# Mutating a minibinder against a bacterial cupin

A valine on a short helix marks the binding site on this target, an oxalate decarboxylase/phosphoglucose isomerase-like protein of the cupin superfamily from Microbacteriaceae. The rest of the site consists mostly of strands and loops that mix charged and nonpolar residues.

Target sequence: MTTIRIFDEIEVLDRGGAVKTWPLITTETSGGENDLATGISVYPVGAGAPLHSHNCDEQVLILEGEGFVEVHEAGKDVADGILRRQLVKDDTAYVKADVFHRYQNTGDTPMRILWIYPQAYVTRTFGDTGKTVEHLTAEDAMGGR

Starting binder, 63 residues: QDFPFVDKAWLAFIFRALAEEARERGEDPEESVMDFAEEKFTPAELEYVRSLRESGELARIIQ

Predicted complex (target, then binder):
Amino acid sequence: MTTIRIFDEIEVLDRGGAVKTWPLITTETSGGENDLATGISVYPVGAGAPLHSHNCDEQVLILEGEGFVEVHEAGKDVADGILRRQLVKDDTAYVKADVFHRYQNTGDTPMRILWIYPQAYVTRTFGDTGKTVEHLTAEDAMGGR
Amino acid sequence: QDFPFVDKAWLAFIFRALAEEARERGEDPEESVMDFAEEKFTPAELEYVRSLRESGELARIIQ
């Protein structure tokens, strides 16, 4: 019932890109009884995520460093529909299901984020290809970069 | 390449979209990309797009 994770015991998940991910609460770690999926990702200097959306809402909290969240408003031209907001430690972004977004480190030190999904089964749909994959699987290699 | 942490594929998509939108409005596509970059891009992204303009590669991307 209770799942406890000691961070120093968690093996980093290499997803084929610059961003490193530590799964905290997942189907694998909770025996499929988790109502949330959570993890920590670290973005090296200059690193960003590919444009993507999820089948559920996402909350991201900045634990360390700084970066922007970029959100693409559905139905608008790129020139008018892109919102970027700079975030620093303790700031949060809540992005709705199906909304395309990305995070980008804008600082000169690593950016560390906590991500939270309100369900166990999470997908990523990549904005450039339209491909949908299950989050944290081999197919989720940062959109093939 | 001097820009290992810039998402070049995403930027190329954005450049082409901005250029196409600018043409539909009767505006200069390259200037529209640069105006957007000055307002929205990180310093690293801005440096990258400036290098593409200087080399002529930006014009080829947004053609």

All structures and outcomes here were computed rather than measured. Each design was made from, and compared with, the best so far, called the parent.

## F5R/F13Y

Binder Phe5, in a loop, rested on target Val45, while Phe13 in helix 1 had no steady partner. With F5R/F13Y, binding was predicted to improve, and this design became the parent. Arg5 formed a salt bridge with target Asp108, whereas Tyr13 made no lasting contact. The charge pair is a plausible cause, although neither mutation was tested alone.

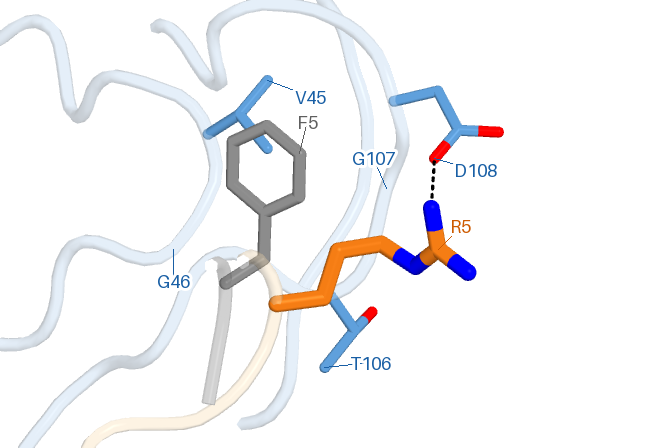
F5R near target Val45 and Asp108, with the old binder laid onto the new pose, the old side chain gray, the new one orange and target residues blue. Dashes in these pictures mark polar contacts in a single prediction; the text follows the consensus of the predictions, so the two can differ.

## W10Y/S51Y

Binder Trp10 in helix 1 lay against target Leu51, Glu70, His72 and Arg102; Ser51 in helix 3 had no regular contact. Carrying W10Y/S51Y, the binder improved in predicted binding, and both mutations were kept. Tyr10 hydrogen-bonded to Glu70 and His72 and still touched Arg102, suggesting that a phenol suits this polar patch. Binder Tyr13 now met target Leu51 and Asp128, while Arg5 lost its packing against Asp108.

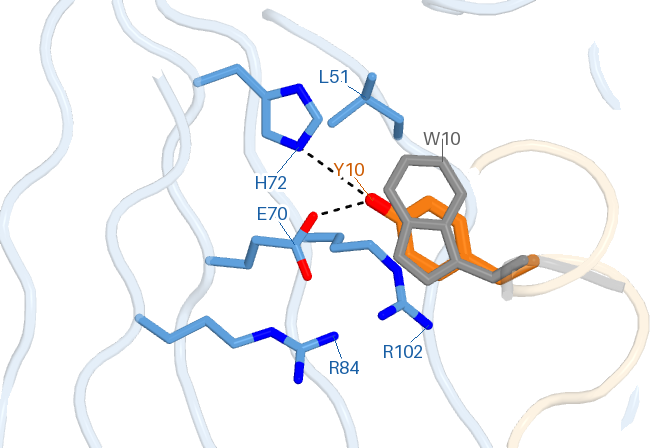
W10Y among target Leu51, Glu70, His72 and Arg102.

## E21L/F36Y

Binder Glu21 in helix 1 touched target Val78 and the like-charged Asp77, and hydrogen-bonded to the backbone of Val78 and Ala79. Phe36 in helix 2 covered target Ala79 and Ile82. The double mutant was expected to bind worse and was dropped. Leu21 lost the hydrogen bonds and the Val78 contact, Tyr36 lost Ile82, and binder Lys40 lost its hydrogen bond to the Ile82 backbone. Weaker packing around Val78 may have outweighed any relief of repulsion.

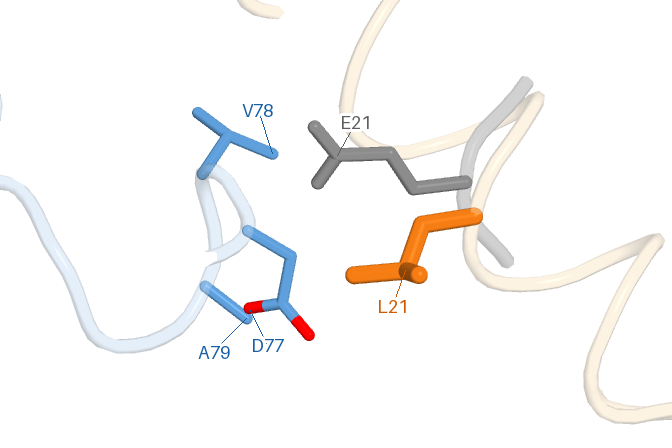
E21L beside target Asp77, Val78 and Ala79.

## F36Y/F41T

Binder Phe36 lay on target Ala79 and Ile82, and loop residue Phe41 grazed target Arg84. Modelling left binding about the same with F36Y/F41T, so the parent stayed. Tyr36 kept only Ile82, Thr41 still grazed Arg84, and Lys40 again lost its backbone bond, apparently at little cost.

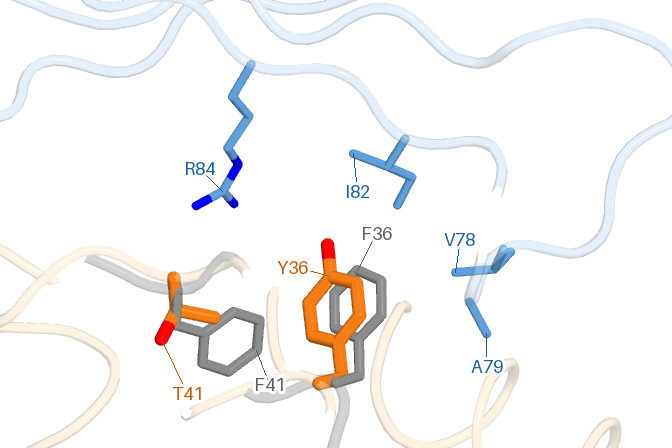
F36Y/F41T with target Ala79, Ile82 and Arg84.

## I14L

Binder Ile14 in helix 1 brushed target His72, Val78 and Ile82. Carrying I14L, the binder surpassed its parent in computed binding and replaced it. Leu14 only brushed Val78 and Ile82, and binder Ala17 lost its packing against Val78, so the contacts do not explain the gain.

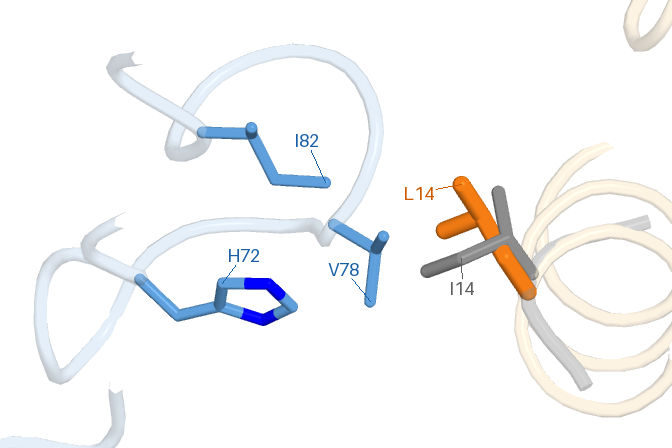
I14L near target His72, Val78 and Ile82.

## F36Y

Binder Phe36 still spanned target Ala79 and Ile82. With F36Y alone, the binder was predicted to bind about equally well, and phenylalanine was retained. Tyr36 touched only Ala79, and the Lys40 backbone bond disappeared. This tolerance points to E21L as the likelier source of the loss in E21L/F36Y.

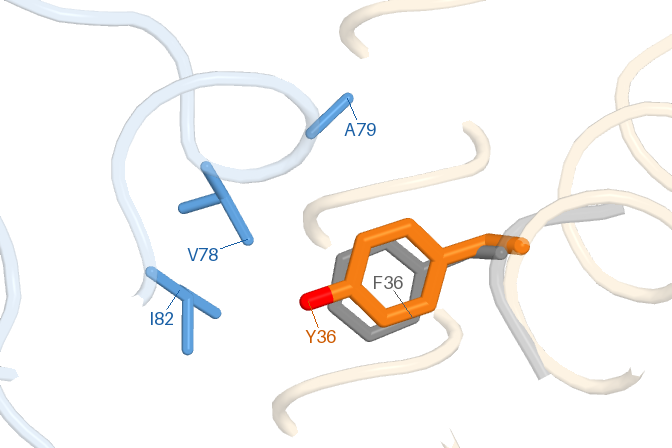
F36Y beside target Val78, Ala79 and Ile82.

## E21M/F36V

Binder Glu21 met the target from Asp77 to Ala79, next to where Phe36 met Ala79 and Ile82. E21M/F36V left predicted binding essentially untouched and was not adopted. Met21 lost the hydrogen bonds but, unlike leucine, kept Val78. Val36 retained Ala79, while binder Leu14 and Lys40 settled against Ile82. Nonpolar packing may therefore have compensated for the missing bonds.

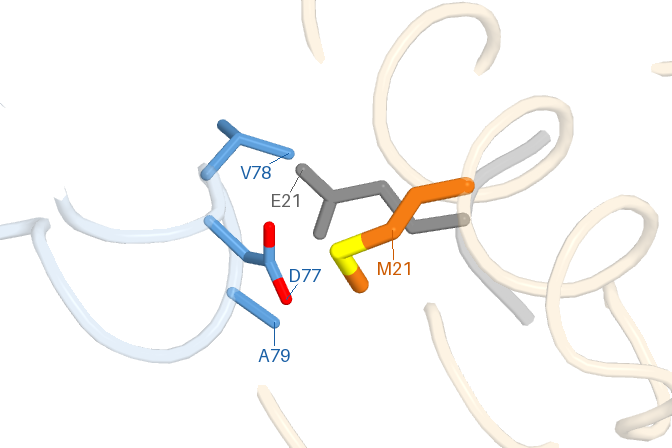
E21M alongside target Asp77, Val78 and Ala79.

## E24R/E39K/F41L

Binder Glu24 in helix 1 and Glu39 in helix 2 lacked steady partners, and Phe41 skimmed target Arg84. The triple mutant was improved in modelled binding and became the parent. Arg24 just reached target Asp77, Lys39 remained free, and Leu41 skimmed Arg84. Replacing acids with bases may have suited the acidic surface around Asp77, but such faint contacts single out no mutation.

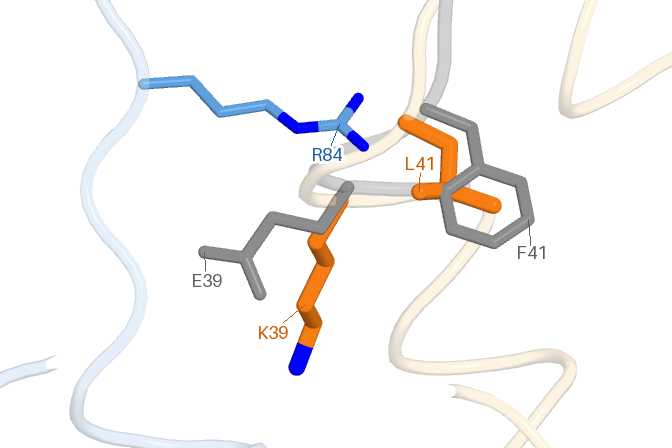
F41L and E39K with target Arg84.

## Y13R/L18W

In helix 1, binder Tyr13 lay on target Leu51 and Asp128, and Leu18 on target Val78 and Ala79. With Y13R/L18W, the binder was expected to bind far worse, and the parent stood. Arg13 paired with Asp128 but left Leu51 and approached the like-charged target Arg145. Trp18 kept leucine's partners, yet binder Glu21 stopped packing against Val78, and binder Asp7 lost its hydrogen bond to the target Gly48 backbone. Repulsion, added bulk or both may have shifted the helix.

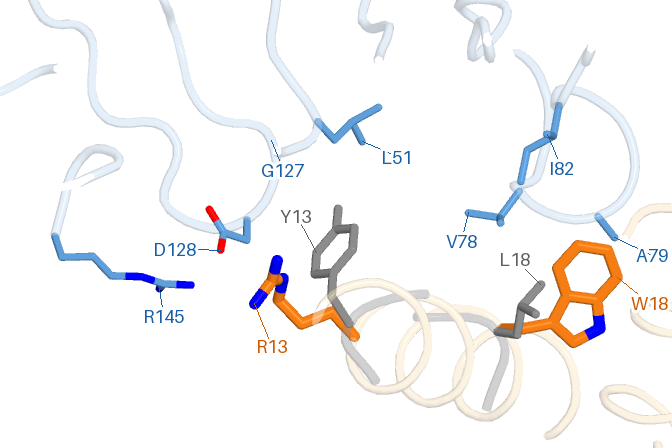
Y13R/L18W among target Leu51, Val78, Ala79, Asp128 and Arg145.

## A9E

Binder Ala9 in helix 1 made no consistent contact. Binding was predicted to be little affected by A9E, which was not kept. Glu9 formed a salt bridge with target Arg145, perhaps gaining no more than it cost to draw the charges away from water.

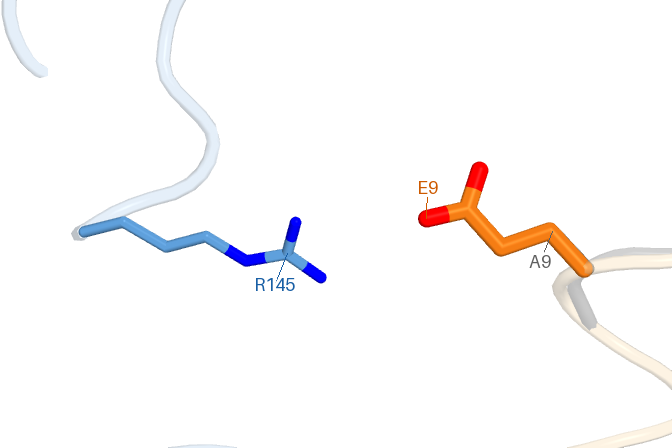
A9E with target Arg145.

## R16K/V33I

Neither binder Arg16 in helix 1 nor Val33 in helix 2 steadily touched the target. Carrying R16K/V33I, the binder was about unchanged in computed binding, and the parent remained. The new residues also lacked partners, as is unsurprising for conservative changes outside the interface.

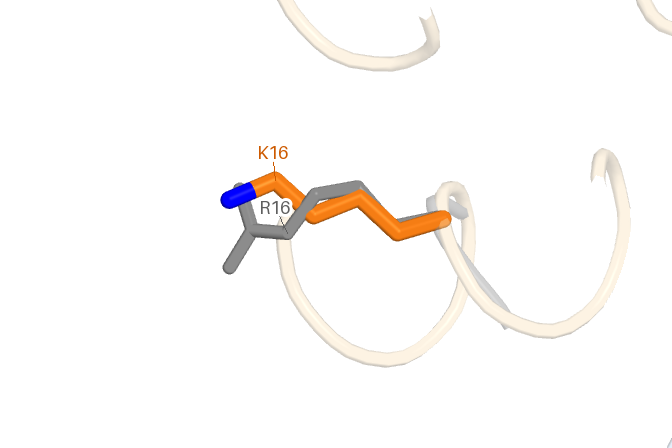
R16K, with no target residue close enough to be drawn.

## Y13D/E21K

Binder Tyr13 touched target Leu51 and Asp128, while Glu21 held the backbone of target Val78 and Ala79. The Y13D/E21K design was predicted to bind far worse and was discarded. Asp13 gave up the packing and placed a negative charge near Asp128. Lys21 gained a salt bridge to target Asp80 but lost Val78 and the backbone bonds. Either change could have contributed.

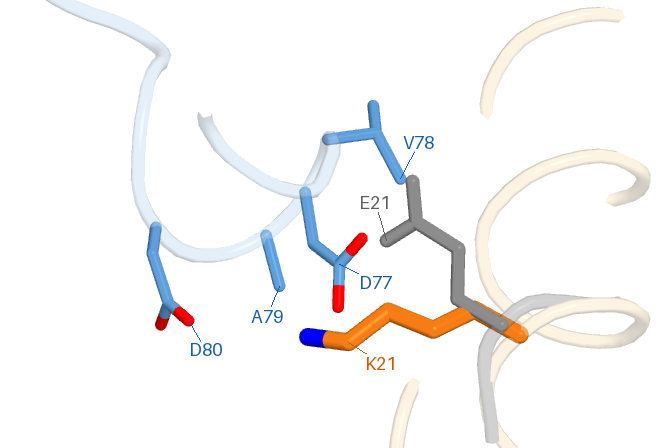
E21K near target Asp77, Val78, Ala79 and Asp80.

## D7E/Y13L/L18Y

Binder loop residue Asp7 bonded to the target Gly48 backbone and paired with Arg102. Tyr13 covered target Leu51 and Asp128, and Leu18 covered Val78 and Ala79. With D7E/Y13L/L18Y, predicted binding was severely compromised, so the parent was kept. The binder could not be placed reliably, leaving the loss without a structural explanation.

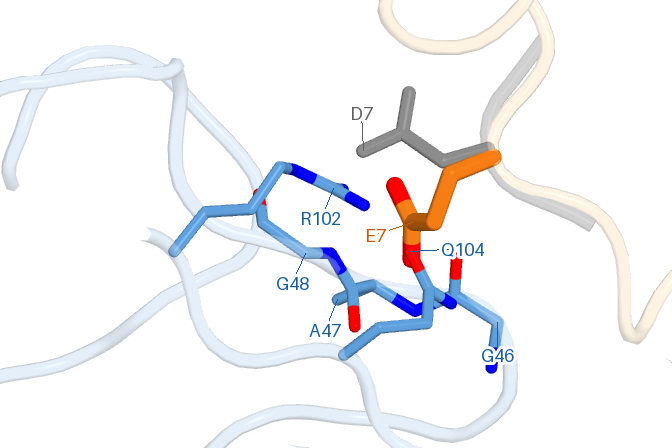
D7E near target Gly48 and Arg102, with the variant laid onto the parent's pose.

## A17I/A44D

Binder Ala17 in helix 1 scarcely reached target Val78, and Ala44 in helix 3 had no stable contact. Carrying A17I/A44D, the binder improved in predicted binding, and both mutations went forward. Ile17 packed against Val78, while Asp44 remained unpartnered. The larger nonpolar side chain probably filled a gap, although its effect was not isolated.

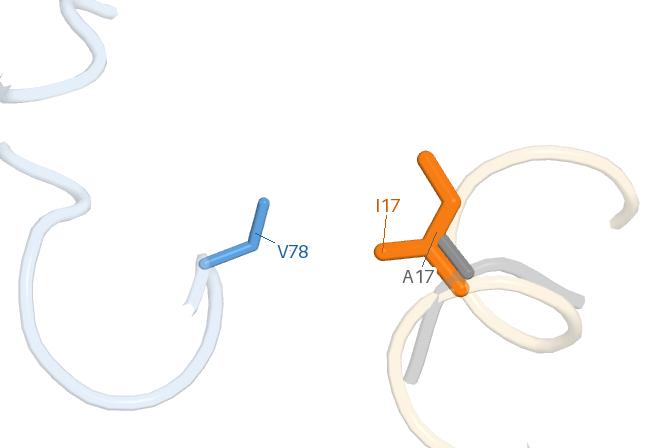
A17I beside target Val78.

## V6Y/Y13H

Binder loop residue Val6 lightly touched target Gly46, and Tyr13 rested on target Leu51 and Asp128. With V6Y/Y13H, the binder was expected to bind much worse, and neither mutation was kept. Tyr6 only grazed target Gly46 and Gln104, His13 retained Asp128 but not Leu51, and binder Asp7 lost its bond to Gly48. A disturbed loop, perhaps compounded by reduced packing, could account for this.

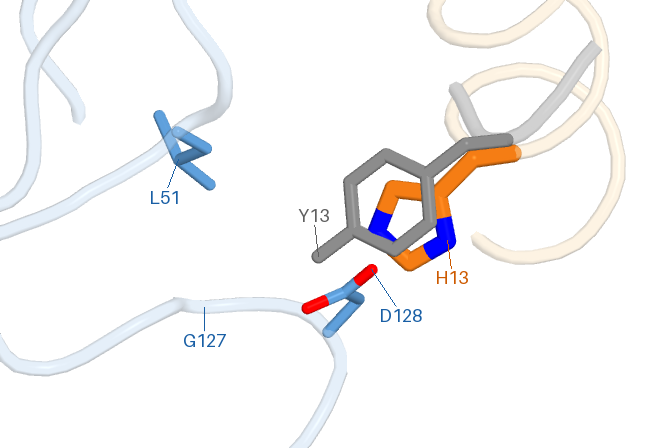
Y13H with target Leu51, Gly127 and Asp128.

## D7V/Y10I

Binder Asp7 engaged target Gly48 and Arg102, and Tyr10 hydrogen-bonded to target Glu70 and His72. D7V/Y10I greatly weakened modelled binding and was rejected. No trustworthy arrangement of the complex emerged. Valine and isoleucine side chains cannot make those polar bonds, which offers a likely reason without separating their effects.

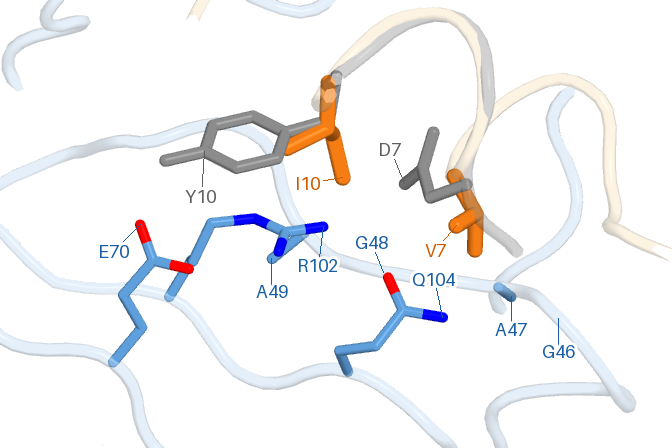
D7V/Y10I near target Gly48, Glu70 and Arg102, with the variant laid onto the parent's pose.

## R24Y

Binder Arg24 by now formed a salt bridge with target Asp77. Carrying R24Y, the binder roughly matched its parent in predicted binding, and arginine stayed. Tyr24 had no steady contact, suggesting that this bridge contributed little.

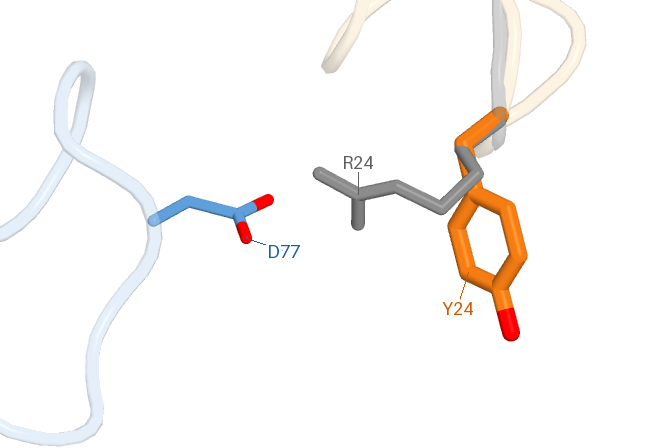
R24Y with target Asp77.

## Y13K/R24H

Binder Tyr13 lay against target Leu51 and Asp128, and Arg24 paired with target Asp77. With Y13K/R24H, the binder was computed to bind about equally well, leaving the parent in place. His24 lost its partner, while Lys13 exchanged packing for a salt bridge to Asp128. Charge pairing could apparently replace the ring; unlike arginine, lysine made no close approach to target Arg145.

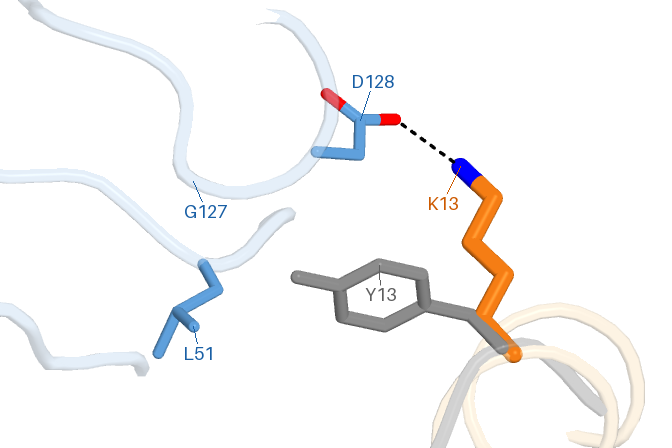
Y13K near target Leu51, Gly127 and Asp128.

## E21Y/E45W

Binder Glu21 bonded to the backbone of target Val78 and Ala79, and Glu45 in helix 3 paired with target Arg84. With E21Y/E45W, predicted binding fell sharply, and the parent was retained. The modelled placement was too uncertain to interpret, though lost polar bonds or crowding by the rings may have been responsible.

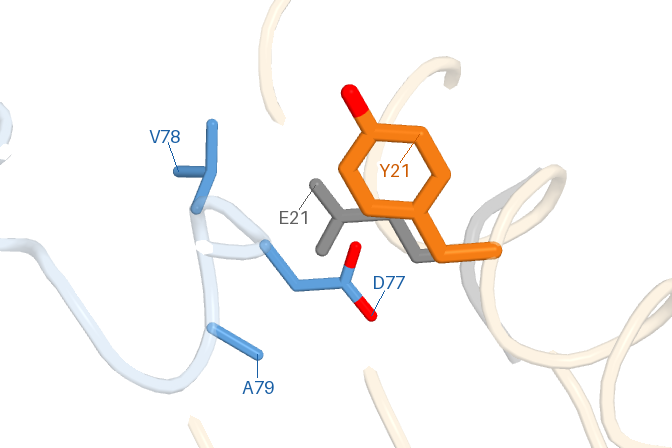
E21Y beside target Asp77, Val78 and Ala79, with the variant laid onto the parent's pose.

## What the target wants from a binder

The best design carried F5R/W10Y/F13Y/I14L/A17I/E24R/E39K/F41L/A44D/S51Y. It was predicted to bind far better than the starting binder, with a confidently modelled interface.

Final sequence: QDFPRVDKAYLAYLFRILAEEARRRGEDPEESVMDFAEKKLTPDELEYVRYLRESGELARIIQ

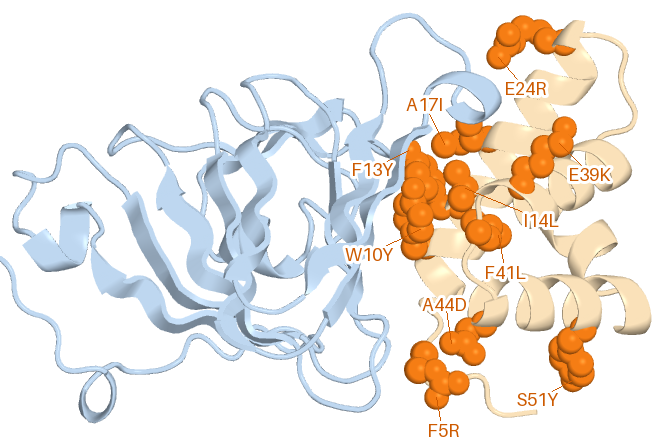
The final complex, with the target pale blue, the binder pale orange and side chains that differ from the start as orange spheres.

The predictions favored an interface carried by binder helix 1 and the preceding loop. Its polar end used Arg5 against target Asp108, Asp7 against Gly48 and Arg102, and Tyr10 against Glu70 and His72. Position 13 suited tyrosine over target Leu51 and Asp128, and tolerated lysine. Around target Val78, the preference was for aliphatic residues at binder positions 14, 17 and 18, with glutamate or methionine at 21 keeping contact with the valine.

Binder Arg24 and Arg25 paired with target Asp77 and Glu45 with Arg84, while Phe36, Lys40 and Thr42 added packing. Positions 24 and 36 accepted several side chains.

The predictions disfavored designs that disturbed Asp7, stripped the polar groups from positions 7 and 10, put an acid beside target Asp128, or introduced large rings at 18 or 21. Each of these cautions came from combined mutations, so the share of any single residue remains an inference.